Scientist: The target is the glutathione-dependent formaldehyde-activating enzyme GFA from Pseudomonadota: MPKITGRCLCGAVHYESDAEPVMVAACHCTTCQKNTGSAFSLNVVMPTGSVTIHGDSLKTYAEQADDAAEPFYRSFCTQCGSPITGQGAAYPGIMFIKAGTLDDPSWVKPDMHLWCSEKQPWLQIVDTGKQCQAGPE

The starting design is a helical minibinder of 94 residues: SSEEFERVFEELRELVKEPFENEEEVQRAAELMKRLAQLAQEHSKSPADKRAAQMYILMFEMMMESGGAYRFFKAFSAEELDEIFDILRRFHHQ

Predicted complex (target, then binder):
């Protein structure tokens, strides 16, 4: 099993894990579009205890949704702005790595697409991942 | 039902207290975790909590098919797993 490694654009933040990913999920919601500055976020779902993150420039933004009891925490590098991870109390035991920060993303293939109801209309999904109109179904 | 939830919860908690002895125990734990998440999703009144529970359902469905469940359970202490189970209990009791 290959070791997972990644880093932000400037390299000041980097991470590693020996764990296998739980799954890969693309999220097309507008929040993820804003968080990444892209048409969707591509997330590698990992057991939280399995990922070690290094770098003094890592900072966390606490996103509070109206219908959530606890914030969702989004980490990023303060030097270059790269979004790195997401984690929230509603999802204990798992965390999300932004796949674009992987050193080798060539193995990444979506298992599911969330919030396809908010997907950019020009984007055509051609992989076999499950397409959900809203959150997980 | 609440009775089914608590029965599944207790069986799962007991099963993960000790290292798994065989693949049957791993698969049983994954089935119980999936069932626990299903009950939580079904009874939760919070859309955010339903979405979180549904994520667990999908995760364990995939891990049961791919063989990843052992590594998920191994990544946590029994105490950490208990905290995960307790979150699903809170979703169920809302």

Where do they meet?

Colleague: The binder's third helix lies across a hydrophobic patch that includes target V22, M23, Y91, I94, F96, M112 and P136. Its fourth helix reaches target E20 and P47, and its fifth rests on the target loop from A90 to G93. The structures are predictions, and every effect on binding is computed from them rather than measured.

Scientist: What does Q54G/M55F do in the third helix?

Colleague: It is expected to help, and this candidate becomes the reference on which further substitutions are made. Binder F55 keeps methionine's contacts with target Y91, F96 and P136 and adds I94 and L114, while G54 largely lets go of target P136. The ring plausibly fills the patch better, though the two effects can't be separated.

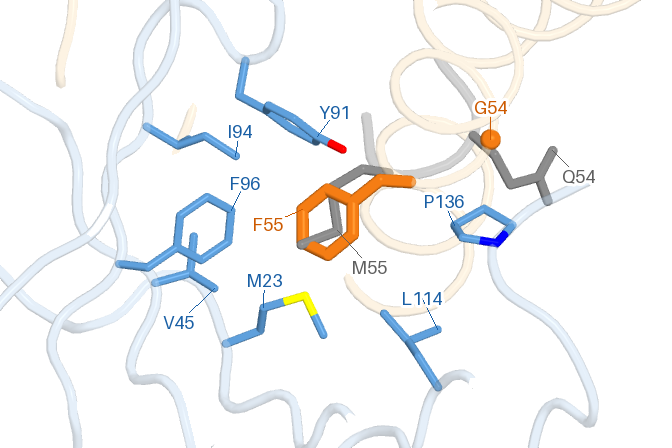
Q54G/M55F near target Y91, I94, F96, L114 and P136, with old side chains gray, new ones orange and target residues blue. Throughout, dashed lines are the polar contacts of just the one model drawn; the text goes by what most predictions agree on, which may be fewer bonds.

Scientist: And G54L?

Colleague: That is inferior by the score, so glycine stays. Leucine restores packing against target P136, but binder S46 loses its hydrogen bond to target D67, and binder R51 its salt bridge there. New contacts around target P92 to I94 suggest that the added bulk shifts the binder.

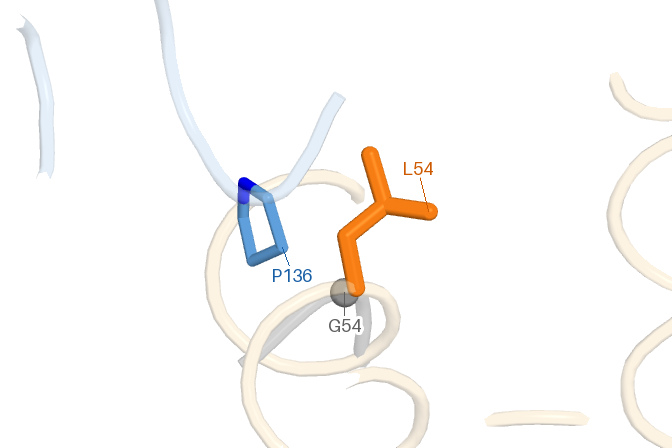
G54L beside target P136.

Scientist: What about A48N/I84F?

Colleague: The pair is predicted to destabilize the complex greatly and is dropped. In the reference, binder A48 sits against target D67 and A68, and binder I84 against target P92 and G93. Larger side chains may crowd these loops, but the candidate can't be placed reliably enough to tell.

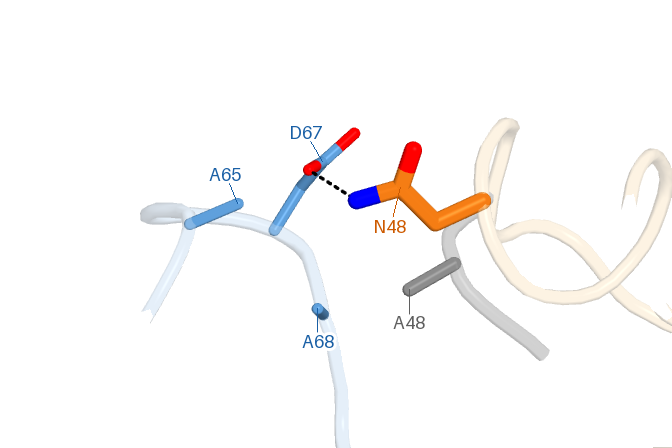
A48N near target A65, D67 and A68.

Scientist: How does G54M/F55I fare?

Colleague: It is computed to be highly unfavorable, and the reference stands. It adds bulk near target P136 and swaps the ring lying against target Y91, I94 and F96 for a shorter, branched side chain. Either could spoil the fit; the modelled arrangement is too uncertain to supply new contacts.

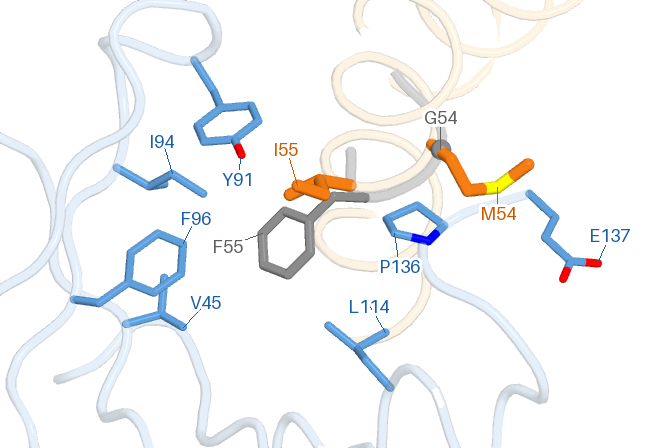
G54M/F55I with target Y91, I94, F96, L114 and P136.

Scientist: What happens with G68K, in the fourth helix?

Colleague: It is far superior by the score and is carried forward. Neither residue holds a consistent target contact in this comparison, but binder Y70 gains a hydrogen bond and K74 a salt bridge, both to target E20. Replacing a flexible glycine may steady the helix, and a positive charge may suit its acidic neighbor.

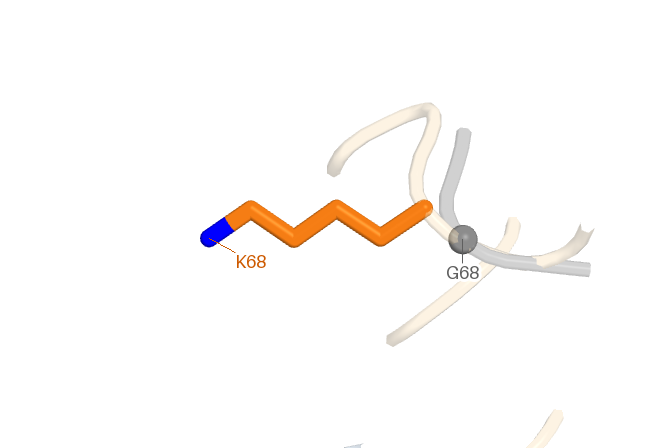
G68K, with no target residue close enough to draw.

Scientist: And R71D, along the same helix?

Colleague: It is expected to hurt, so arginine stays. Binder R71 pairs with target E20 and hydrogen-bonds to the target's P21 backbone. Aspartate instead brings a like charge to E20, and the bonds from binder Y70 and K74 disappear too. Losing that network probably explains the cost.

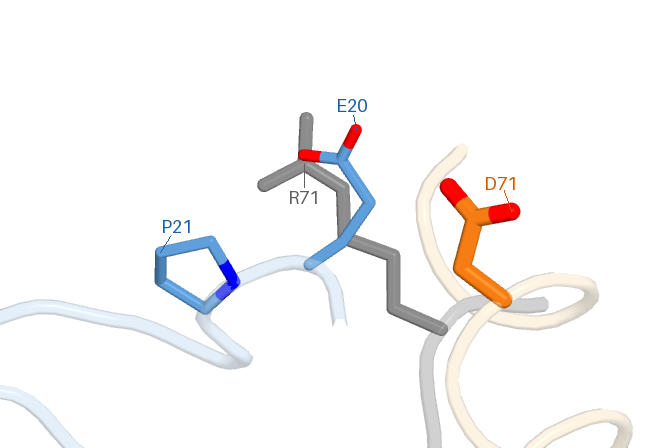
R71D beside target E20 and P21.

Scientist: What does F76S do in the following loop?

Colleague: It is predicted to stabilize the complex and joins the reference. Phenylalanine rests on target P47 and G93, whereas serine only grazes P47. Meanwhile binder R51 gains target W115, A134 and G135, and binder A48 leaves target D67 and A68. Removing the ring may let the binder settle differently.

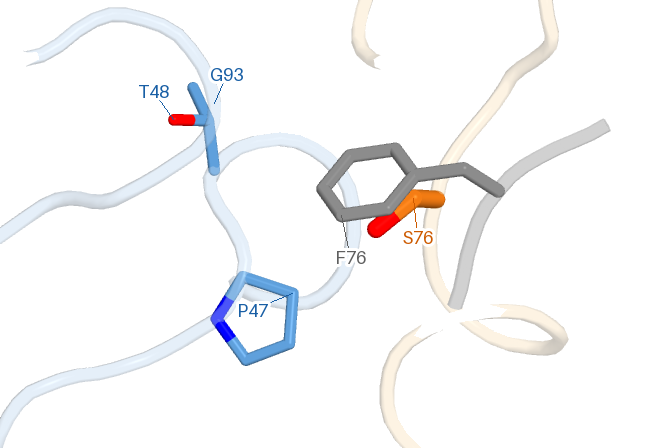
F76S near target P47, T48 and G93.

Scientist: How about M59F/F72Y?

Colleague: That candidate is far inferior by the score and is discarded. Binder F59 meets the same target residues as methionine, V22, M23 and I94. Binder Y72, however, loses most of phenylalanine's packing on target V22, P47 and I94. Either a rigid ring at 59 or a hydroxyl at 72 could fit this nonpolar surface poorly.

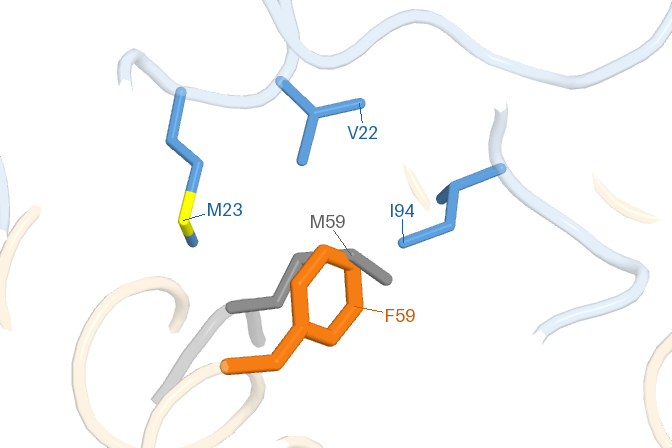
M59F with target V22, M23 and I94.

Scientist: And L58W/R71Q?

Colleague: The pair is computed to be favorable, and both are kept. Like leucine, binder W58 lies against target M112, K130 and P136, perhaps covering them more fully. Binder Q71 still touches target E20, but the salt bridges to it from binder positions 71 and 68 are gone. Better packing may outweigh that loss, though neither substitution is isolated.

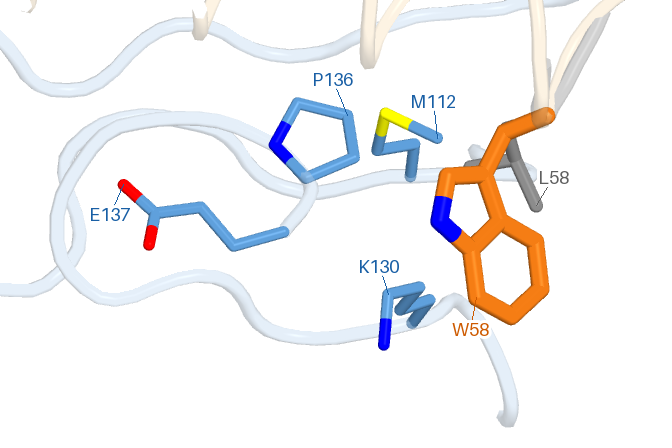
L58W among target M112, K130, P136 and E137.

Scientist: What comes of A52P/M59V/I87L?

Colleague: It is expected to hurt badly, so none is retained. Binder V59 keeps target V22 but no longer reaches I94, while binder L87 preserves the contacts with target A90 and P92. Binder P52 touches target A90 as well as Y91, but proline can distort a helix. That and the shorter reach at 59 are both possible causes.

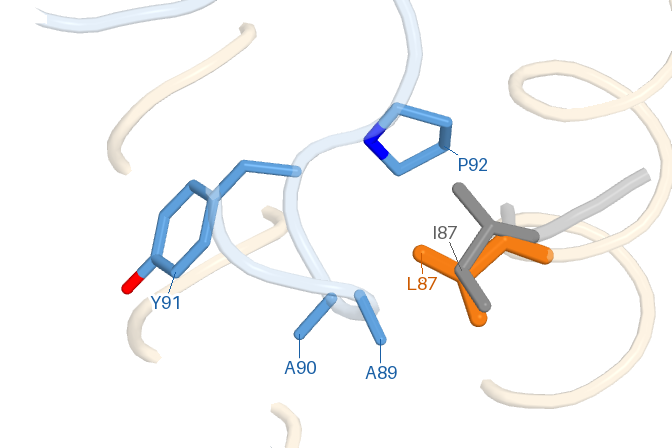
I87L beside target A89, A90, Y91 and P92.

Scientist: What about I87V alone?

Colleague: It is about level by the score, and isoleucine stays. Valine contacts the same target A90 and P92, so the extra carbon seems to matter little.

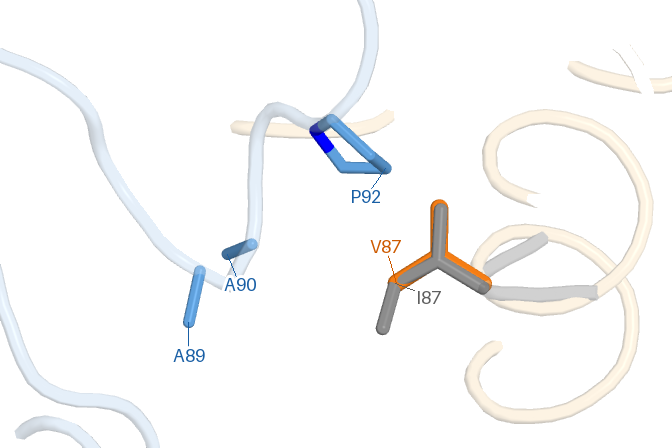
I87V near target A89, A90 and P92.

Scientist: How does M62H/M64L/Q71D compare?

Colleague: It is predicted to stabilize the complex and becomes the reference. Binder H62 keeps methionine's contacts with target M23 and D111, and position 64 has no lasting contact either way. Elsewhere, binder E61 gains a salt bridge to target K130, binder W58 reaches target C132, and binder F55 trades target M23 for L114. Binder D71 does put a like charge by target E20, but this time it replaces a residue with no salt bridge to lose. It may simply be tolerated.

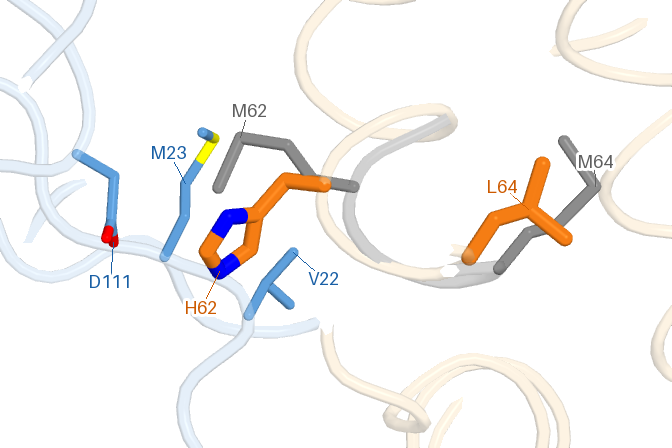
M62H/M64L with target V22, M23 and D111.

Scientist: And R51H/E83A?

Colleague: Little change is expected, so the reference holds. Binder H51 gives up arginine's salt bridge to target D67 and packing on W115 and A134, but hydrogen-bonds to the target's G135 backbone, which may compensate. Binder A83 touches target P92 as glutamate does.

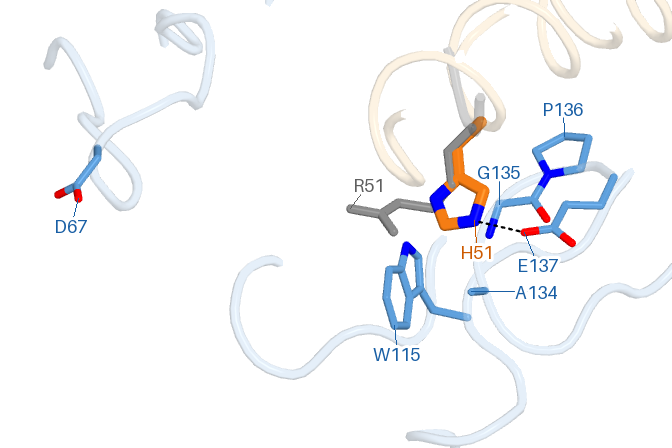
R51H near target D67, W115, A134 and G135.

Scientist: What if the pair is K50R/R51H?

Colleague: That is computed to be roughly neutral and isn't adopted. Binder position 50 only brushes the target with either side chain. Binder H51 again loses target D67, now forming hydrogen bonds to target G135 and E137, apparently an even exchange.

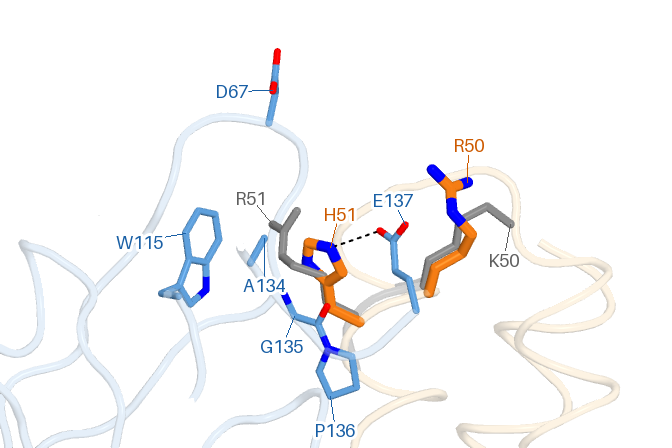
K50R/R51H with target D67, G135, P136 and E137.

Scientist: What does A52E/F55A/A75V do?

Colleague: It is predicted to destabilize the complex severely and is set aside. Binder A55 loses the ring's contacts with target I94, F96, M112 and L114. Binder E52 adds hydrogen bonds to target Y91, and binder V75 reaches target S50, without rescuing it. Emptying the hydrophobic center is the likely cause, although the other substitutions may contribute.

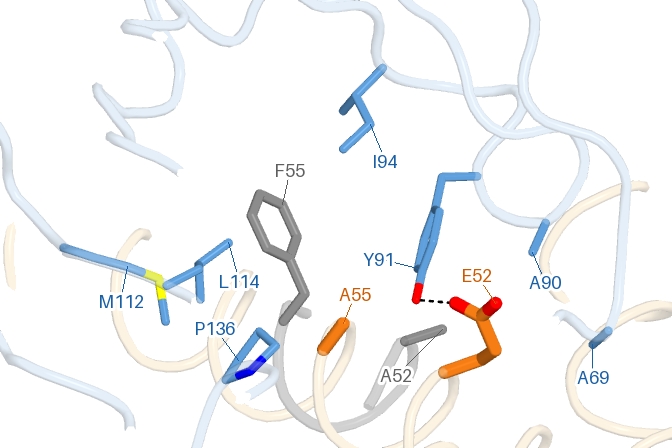
A52E/F55A near target A90, Y91, I94, M112 and L114.

Scientist: And A75H/I87V?

Colleague: It is expected to make little difference, leaving the reference unchanged. Binder H75 extends from target P47 to A19 and S50, and binder V87 keeps target A90 and P92. The gains may be offset by losses elsewhere, including binder E61's salt bridge to target K130.

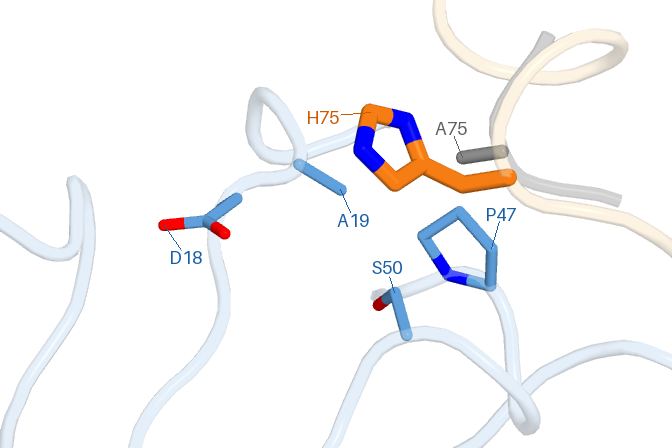
A75H among target D18, A19, P47 and S50.

Scientist: Which design is best overall?

Colleague: The one carrying Q54G/M55F/L58W/M62H/M64L/G68K/R71D/F76S. It is far superior to the start by the score, with a confidently predicted interface: SSEEFERVFEELRELVKEPFENEEEVQRAAELMKRLAQLAQEHSKSPADKRAAGFYIWMFEHMLESGKAYDFFKASSAEELDEIFDILRRFHHQ

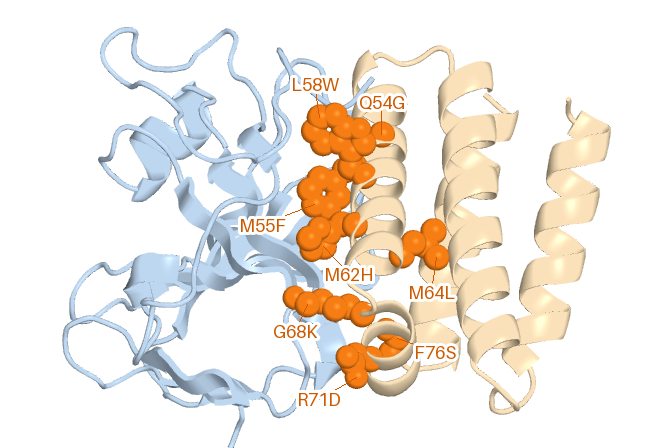
The final complex, with the target pale blue, the binder pale orange and side chains that differ from the start as orange spheres.

Scientist: So what does this target want from a binder?

Colleague: The predictions favor a hydrophobic core of contacts: binder F55 against target Y91, I94, F96, M112 and L114, binder W58 against target M112 and P136, and binder M59 and F72 over target V22 and I94. That evidence comes from combined substitutions, so individual credit is uncertain. Around this core, binder R51, E61 and R90 form modelled salt bridges with target D67, K130 and E70, respectively.

On the binder, single substitutions favor lysine over glycine at 68, serine over phenylalanine at 76, and glycine over leucine at 54. Histidine at 51 and valine at 87 appear tolerated. The predictions argue against losing polar bonds to target E20 without gains elsewhere, and against the combinations that remove the ring at 55, alter M59 along with F72, put proline at 52, or enlarge 48 and 84 together.